# Designing a minibinder against a cyanobacterial cyclic nucleotide-binding protein

The target is a protein from Cyanobacteriota that contains a cyclic nucleotide-binding domain. The sequence used here may be only part of the full protein.

Target sequence: MLTSVERLLFIRAVPIFRELRDDFLVRLASVMDELSFPNSHSIFTEGQEGRSLYIVVSGKVRVHLADRELARLEQGACFGEMSLFDAEPRSASVTTLETCECLMLTQMQLYDAIDETPDIAINIIRLLSRRIRELNQKLNARENNMATTKVAEFR

The binder is a helical miniprotein of 68 residues.

Starting binder sequence: SIQRALKLLAEIEDLLENDDDEESNAKIADLSIEAESILASLGKKAQAVGAEKSKDPEVKYQFVQQLV

Here is the predicted structure of the unmutated complex.
């Protein structure tokens, strides 16, 4: 059983929540479920419907497509977060490599929190807007590098 | 919706990672414009609801519906 402080530390592993106000994070952390999975357990499989995210509290999982390993995730890592919002099936499978403890937040739990405290949604929207600006900066840097390369070639 | 904006962000990130040509850059710019427009509209609606400080279930329901 995690303390409220421990839950707050873990929930900040979710990128869209990392910079949320502490009082909003307390609300979200309080509704999350603690789950325990045995070794070699399939948490979810590619193509399944699912609208929840997970945070690894302890243990290790592998992210894979059939037998092809894409990543290994351990304590503090978050997975499944994009499926929380979109209508698409799971894009990969996640299977435990040992006994794991996870925190889970469902879409329903998130929407219930937003329904009670709409300012959570305002904060999320502002954070997403900042993320878009960061991606535009990456695009501009990429385009400037292409222009710089073309100039160097003419010299 | 927030779902649409998140899908656009994921597509932008994929294009930035996997492609680096004029076509992919133009697509990223178009997707970014759409995502910014969606988030700006949602931000105005969310701010209006928050400013009301309303506990009215109908107001909350309408706002949540626009997020999904």
């Amino acid at each position: 059983m995690l303390t409220s402080v421990e839950r707050l530390l873990f929930i900040r592993a979710v990128p869209i929540f990392r910079e949320l106000r502490d009082d909003f994070l307390v609300r979200l952390a309080s509704v999350m479920d603690e789950l325990s999975f045995p070794n070699s357990h399939s948490i979810f499989t590619e193509g399944q419907e699912g609208r929840s995210l997970y945070i690894v509290v302890s243990g290790k999982v592998r992210v894979h497509l059939a037998d092809r390993e894409l990543a290994r995730l351990e304590q503090g890592a978050c997975f499944g977060e994009m499926s929380l919002f979109d209508a698409e099936p799971r894009s990969a499978s996640v299977t435990t490599l040992e006994t794991c403890e996870c925190l889970m937040l469902t879409q329903m739990q998130l929407y219930d929190a937003i329904d009670e405290t709409p300012d959570i949604a305002i904060n999320i929207i502002r954070l997403l807007s900042r993320r878009i600006r960061e991606l535009n900066q990456k695009l501009n840097a990429r385009e400037n590098n292409m222009a710089t390369t073309k100039v160097a070639e003419f010299r | 919706s927030i779902q649409r904006a998140l899908k656009l962000l994921a597509e932008i990130e994929d294009l930035l990672e996997n492609d680096d040509d004029e076509e992919s850059n133009a697509k990223i710019a178009d997707l970014s414009i759409e995502a910014e427009s969606i988030l700006a509209s949602l931000g105005k609606k969310a701010q209006a609801v928050g400013a009301e400080k309303s506990k009215d279930p109908e107001v909350k329901y309408q706002f949540v519906q626009q997020l999904v």

The site on the target is mostly helical. It includes a long helix bearing I122, I125, L128, I132, L135 and L139, interspersed with polar residues such as R131, N136 and R142. Nearby lie the stretch from Y111 to P118 and a patch formed by E81, M82, F85, D86 and E88.

All structures and outcomes here come from computation, not from experimental measurement. Each variant is made from the incumbent, the best design so far, and compared with it. Changes always refer to the binder, and target residues are identified as such.

## Variant 1: G50A

With G50A, in the second helix, computed binding goes up. The starting design cannot be placed reliably on the target, whereas this variant can, with A50 lightly touching target P118, D119 and I122. Alanine favors a helix more than glycine does, so the gain may owe as much to a steadier backbone as to these light contacts. G50A is carried forward.

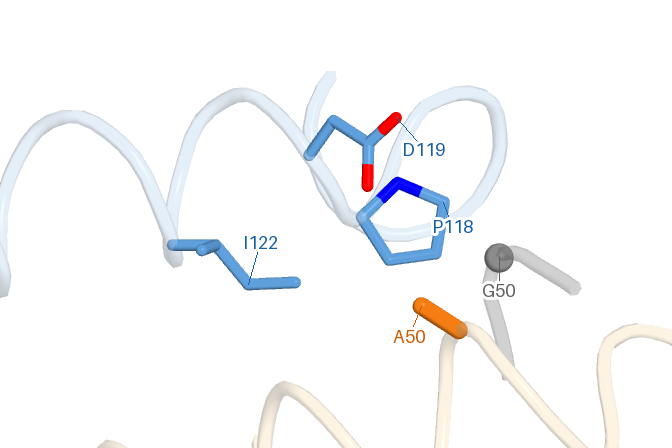
G50A beside target P118, D119 and I122, with the old side chain in gray, the new one in orange and target residues in blue. In every panel, a dashed line is a polar contact in that particular model; the description keeps to bonds found in a majority of the models.

## Variant 2: E13I and L39S

Combining E13I in the first helix with L39S in the second makes the modelled interaction much weaker. In the incumbent, E13 forms a salt bridge with target R131 and rests against target L135, while L39 nestles among target I125, L128, S129 and I132. The variant has no dependable placement. Isoleucine cannot pair with a charge and serine offers little hydrophobic surface, so either change could be responsible.

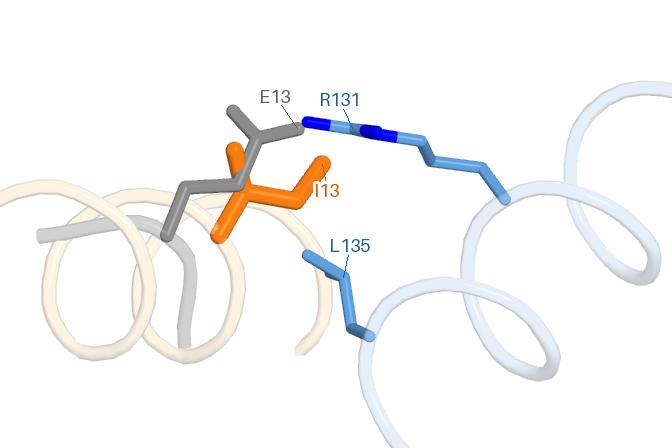
E13I near target R131 and L135, with the variant laid onto the earlier design's pose.

## Variant 3: L6W, L9V, E36H and L67E

The variant carrying L6W, L9V, E36H and L67E is predicted to bind far more weakly. Before the changes, L6 meets target L128, and L9 meets target L128, R131 and I132. E36 lies against target I132 and hydrogen-bonds to target N136, while L67 contacts target Y111 and I114. Afterwards, the binder's position is uncertain. Crowding by tryptophan or a charge beside nonpolar residues could hurt, but the four effects cannot be separated.

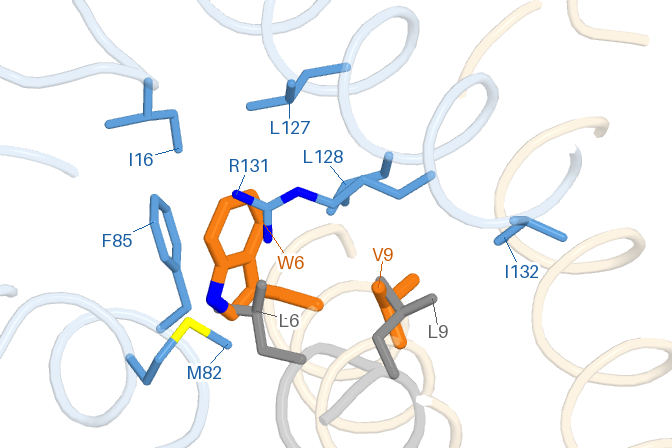
L6W and L9V amid target residues including M82, F85, L128, R131 and I132.

## Variant 4: E36K and A46N

Computed binding drops sharply with E36K and A46N, both in the second helix. The first reverses the charge of the residue that reaches target I132 and N136. The second puts a polar amide where a methyl group sat against target I122. Both are plausible liabilities, though no trustworthy complex emerges to show what either does.

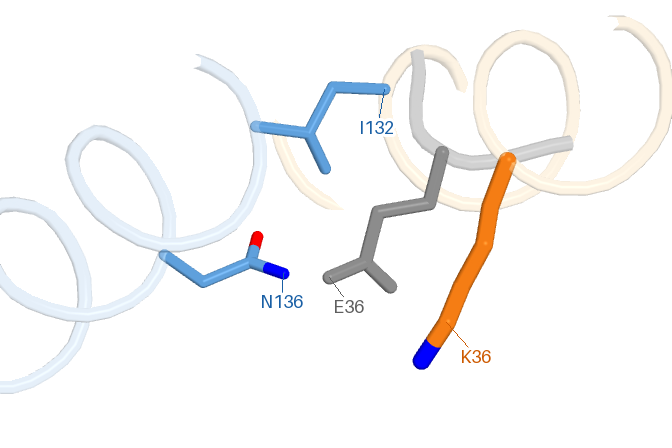
E36K next to target I132 and N136.

## Variant 5: E36K, L39Y, A46M and V64A

When E36K is joined by L39Y, A46M and V64A, the modelled interaction becomes far weaker. The binder again fails to settle in a reliable position. Tyrosine and methionine may be too large for the spaces that L39 fills beside target I125 and L128 and that A46 fills beside target I122. Alanine, meanwhile, shortens the side chain that reached target Y111.

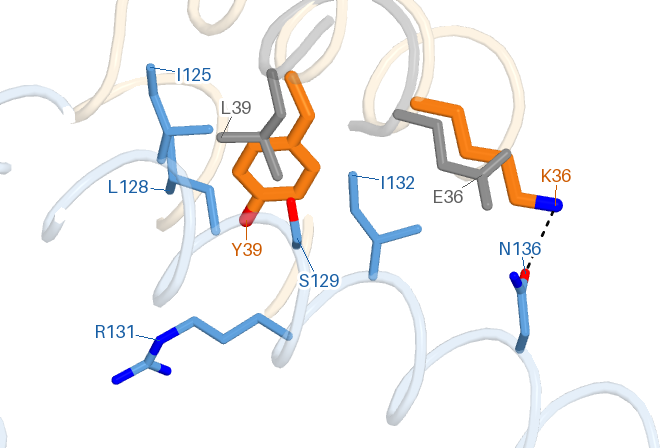
L39Y and E36K along target I125, L128, S129, R131, I132 and N136.

## Variant 6: E36K

On its own, E36K is predicted to weaken binding. This single change is enough to leave the binder's placement uncertain. Glutamate can accept a hydrogen bond from target N136, whereas lysine can only donate, and its positive charge may be unwelcome along an arginine-rich helix. The decline is smaller than in variants 4 and 5, suggesting that their other changes add to the damage.

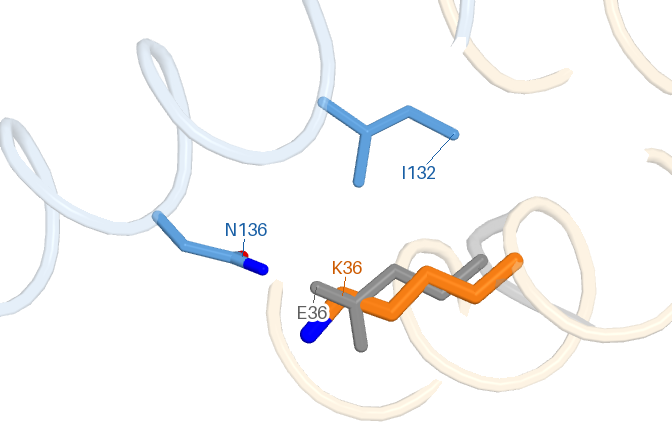
E36K with target I132 and N136.

## Variant 7: L16D

L16D, near the end of the first helix, sends computed binding steeply down. Leucine lies against target L135, K138 and R142, and its backbone hydrogen-bonds to that arginine. With aspartate, no convincing arrangement is found. An acid might seem a good match for two basic neighbors, but lysine and arginine also have long hydrocarbon stems, and covering those and target L135 appears to matter more.

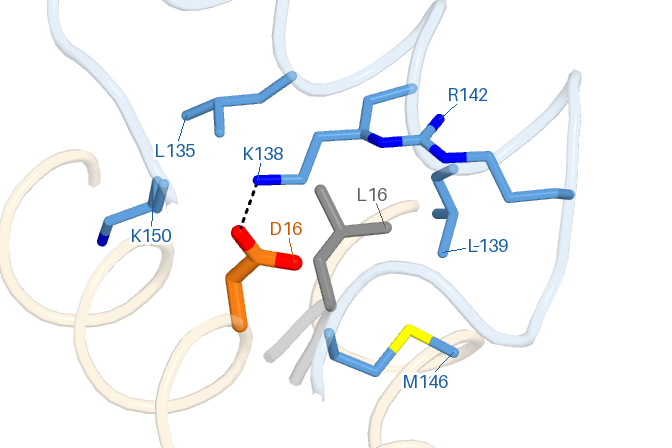
L16D among target L135, K138, L139 and R142.

## Variant 8: L9I

With L9I, in the first helix, the binder is predicted to bind more tightly. Isoleucine keeps leucine's contacts with target L128 and I132 but drops the one with target R131. Its different branching may suit this hydrophobic surface, although the contacts alone do not explain the gain. L9I joins G50A in the incumbent.

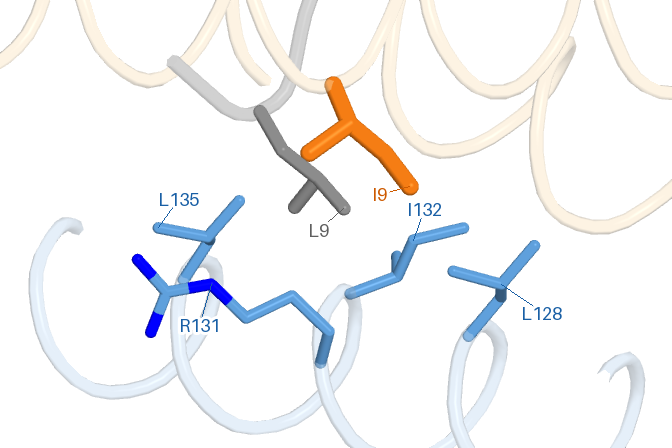
L9I facing target L128, R131, I132 and L135.

## Variant 9: Y61A and V64T

Y61A, in a loop, and V64T, in the third helix, leave computed binding about the same. A61 sits more closely against target D115 than the tyrosine did. Position 64 moves from target Y111 to target I114 and D115, hydrogen-bonding to the latter, while binder F63 loses contact with target A121. Gains and losses may cancel, and the incumbent stays.

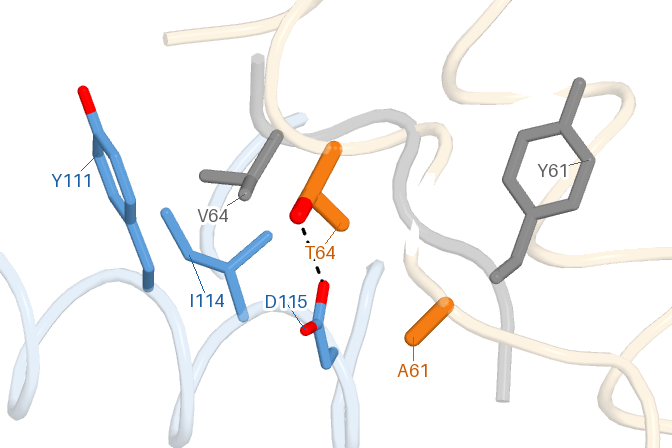
V64T and Y61A near target Y111, I114 and D115.

## Variant 10: Q3G and K53R

The modelled interaction gets stronger with Q3G, in the first helix, and K53R, in the second. Glycine gives up glutamine's hydrogen bond to the backbone of target F85 and its contact with target D86, and only grazes F85. R53 retains lysine's contact with target P118 and adds hydrogen bonds to the backbone of target D115 and E116. Binder K7 also gains contact with target M82.

Arginine's several hydrogen-bond donors offer an appealing explanation, but neither change is tested alone. Both are carried forward.

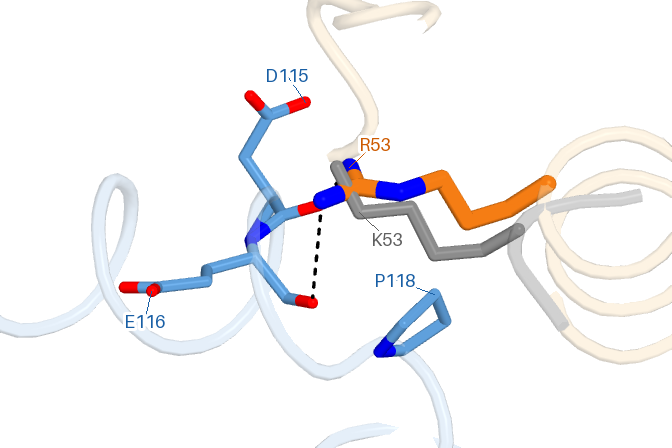
K53R beside target D115, E116 and P118.

## Variant 11: A35N

Computed binding goes down with A35N, in the second helix. Asparagine still meets target I132, as alanine did, and binder I9 even regains target R131. The likely cost is chemical: a polar amide now sits against a hydrocarbon side chain without gaining a hydrogen bond to the target. Asparagine is also a poorer helix former.

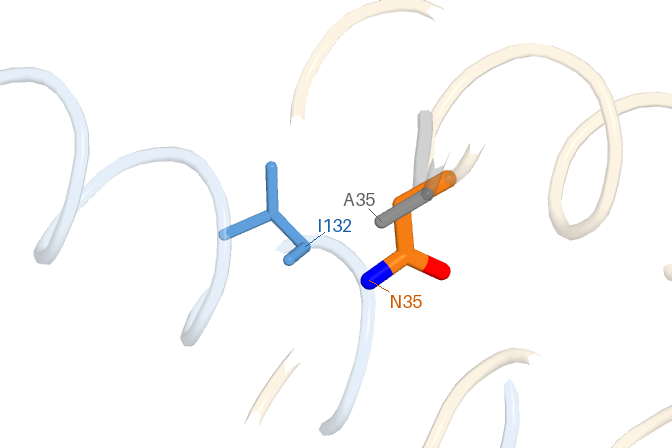
A35N opposite target I132.

## Variant 12: A10Y, G43L, V64I and L67V

Together, A10Y, G43L, V64I and L67V are predicted to tighten binding. Y10 reaches target E81 and M82, where alanine had no lasting contact. L43 sits firmly against target I125, which glycine only brushed. In the third helix, position 64 switches from target Y111 to I114, and V67 gives up leucine's faint contacts with target I114, A121 and I125. Binder L6 loses target L128.

Filling space at positions 10 and 43 plausibly buries more nonpolar surface, though no single change can be credited. All four enter the incumbent.

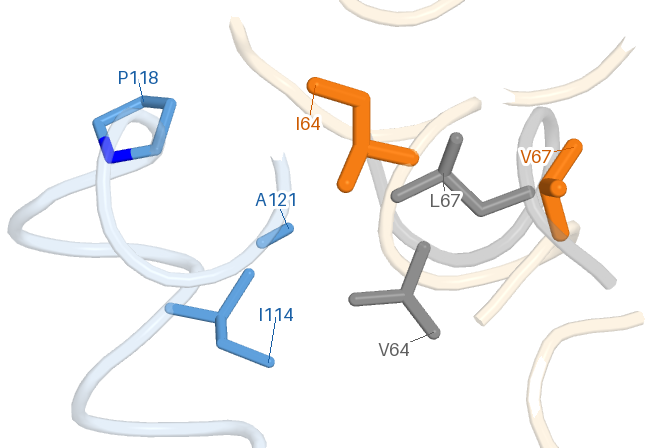
V64I and L67V near target I114, P118 and A121, with the old binder laid onto the new pose.

## Variant 13: R4L

R4L, early in the first helix, makes no appreciable difference to computed binding. Arginine only skims target D86, and leucine has no persistent partner, suggesting a peripheral position. Elsewhere, binder K60 and V68 gain contacts with target D115 and I114, respectively, while binder R53 loses its bond to the backbone of target D115. The change is not kept.

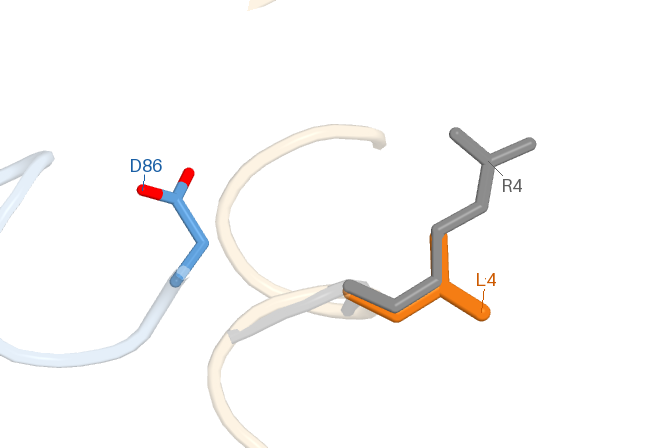
R4L near target D86.

## Variant 14: S32A

The modelled interaction holds roughly steady with S32A, in the second helix. Serine's hydrogen bond to target N136 gives way to light contact with target I132 and N136. That bond seems dispensable, perhaps because binder E36 offers the same asparagine another partner. The incumbent retains serine.

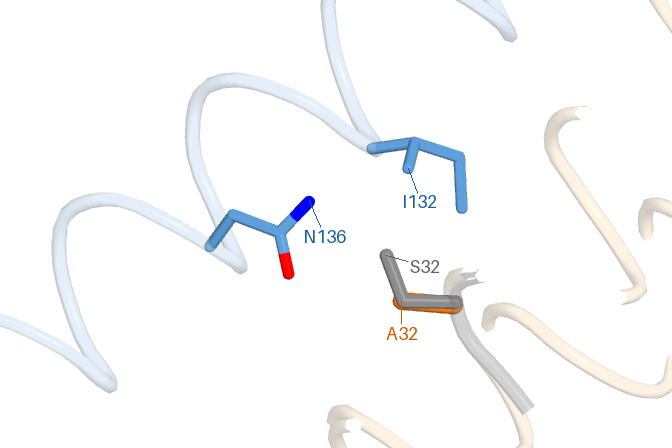
S32A beside target I132 and N136.

## Variant 15: A50S

A50S is predicted to bind about as tightly as the incumbent. A slight touch on target I122 is exchanged for a hydrogen bond to target D119. A bond to a charged residue must compete with water, which may explain why it brings no clear benefit. Either small side chain serves here, and alanine stays.

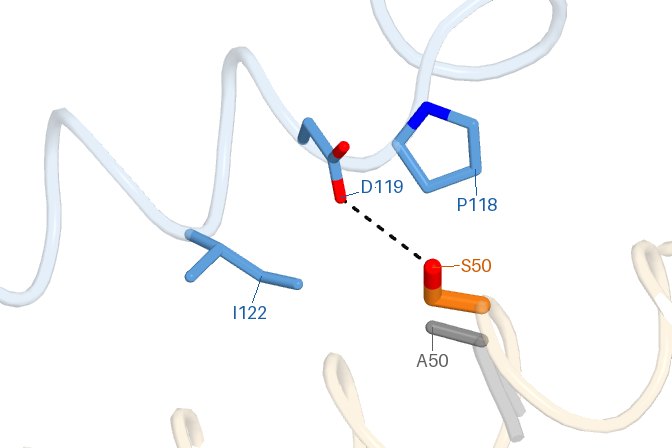
A50S with target P118, D119 and I122.

## Variant 16: R4Y, K7M, E13H and E17Y

With R4Y, K7M, E13H and E17Y, all in the first helix, computed binding falls. M7 keeps contact with target M82 but loses lysine's salt bridge to target E88. H13 loses glutamate's salt bridge to target R131 and only grazes target L135. Y4 makes no steady contact, Y17 trades a faint touch on target R142 for a hydrogen bond to target K138, and binder L16 shifts from target L135 to L139. The lost charge pairs are likely causes, although neither is isolated.

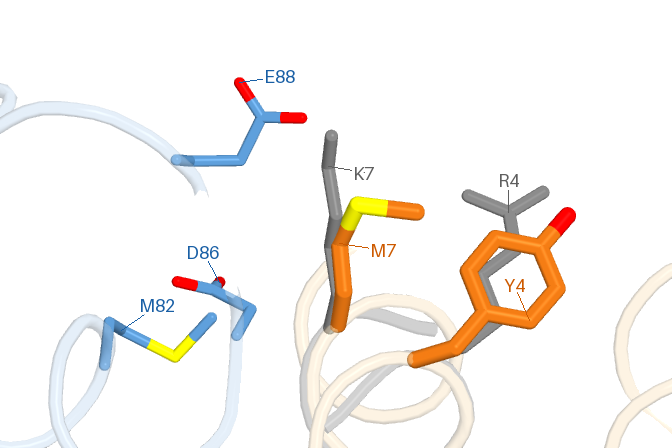
K7M and R4Y near target M82, D86 and E88.

## Variant 17: K7R, Y10W, E36M and Q47W

The modelled interaction weakens with K7R, Y10W, E36M and Q47W. R7 pairs with target D86 in place of target E88 and no longer contacts target M82. W10 keeps target M82 but loses target E81. M36 lies against target S129 and I132 without glutamate's hydrogen bond to target N136, and W47 merely brushes target I122.

Binder R53 also loses its hold on target D115 and P118. New nonpolar contacts from binder L6, L43 and V49 apparently do not make up for these losses.

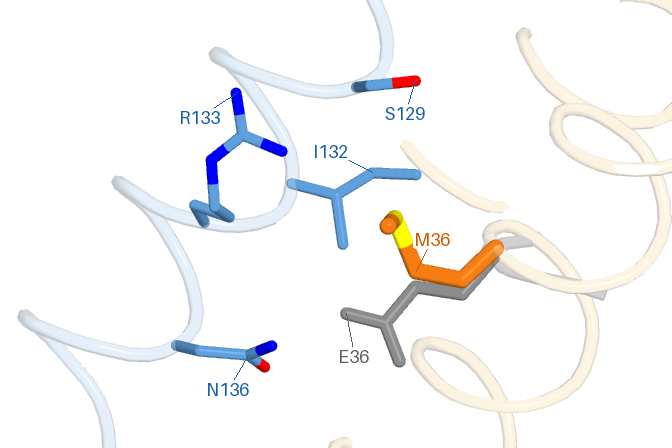
E36M among target S129, I132, R133 and N136.

## Variant 18: D21S and K60R

Two loop changes, D21S and K60R, leave predicted binding essentially unchanged. R60 forms a salt bridge with target D115 where lysine had no steady partner, and S21 stays only loosely in touch with target R142. However, binder D20 and L16 lose side-chain interactions with target R142, and binder R53 loses its bond to target D115. The new charge pair may simply offset these, and neither change is kept.

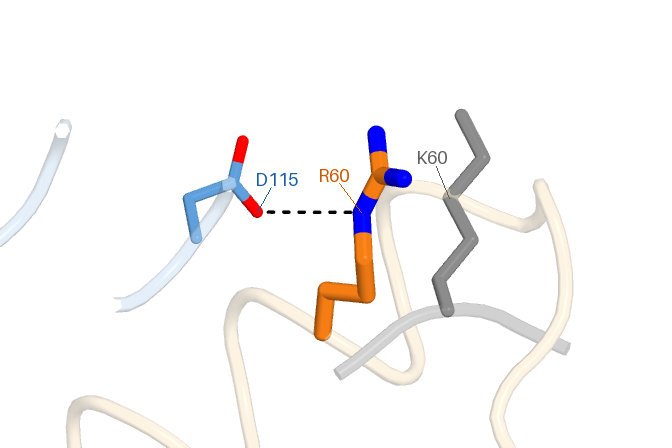
K60R beside target D115.

## Variant 19: G3Q, Y10A, L43G and R53K

Restoring the starting residues with G3Q, Y10A, L43G and R53K makes computed binding much weaker. Q3 recovers its hydrogen bond to the backbone of target F85, and binder L6 regains target L128. But A10 no longer reaches target E81 and M82, G43 scarcely meets target I125, and binder K7 loses target M82. K53 still touches target P118 but bonds to the backbone of target E116 instead of D115. The result supports the incumbent's four residues as a group, without ranking them.

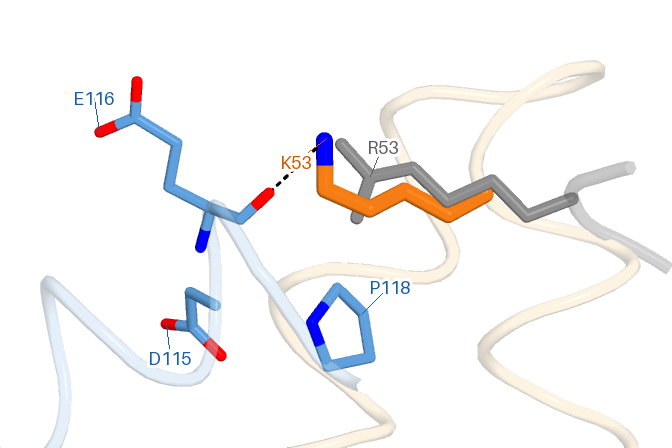
R53K beside target D115, E116 and P118.

## The resulting design

The best design overall is variant 12, which carries Q3G, L9I, A10Y, G43L, G50A, K53R, V64I and L67V. It is predicted to bind far more tightly than the starting design, and its interface is modelled with confidence.

Final binder sequence: SIGRALKLIYEIEDLLENDDDEESNAKIADLSIEAESILASLLKKAQAVAAERSKDPEVKYQFIQQVV

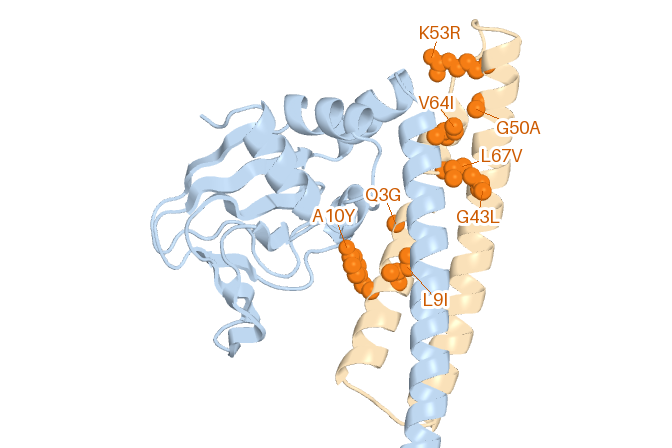
The whole final complex, with the target in pale blue, the binder in pale orange and side chains that differ from the start as orange spheres.

## What this target wants from a binder

The predictions favor nonpolar coverage of the target's long helix. Binder I9, L39 and L43 together cover target I125, L128 and I132, while binder L16 covers target L135 and the neighboring basic side chains. Small alanines at binder positions 35 and 46 fit against target I132 and I122, and position 50 does well with alanine or serine. Single changes most directly support the choices at positions 9, 16, 35, 36 and 50.

Around this core, the favored design matches polar partners. Binder E36 bonds to target N136, binder E13 and K7 pair with target R131 and E88, and binder R53 reaches the backbone of target D115. Binder D20, S24 and N25 gather around target R142, while binder Y10 and I64 extend the packing to target M82 and I114. Apart from E36, these rest on grouped changes or modelled contacts alone.

The predictions argue against aspartate at binder position 16, asparagine at 35, lysine at 36 and glycine at 50. Less certainly, they discourage replacing L39 or breaking the first helix's salt bridges. Positions 4 and 32 tolerate the substitutions tried, and an extra polar bond at the edge brings no clear gain, so the computed results favor securing the hydrophobic fit first.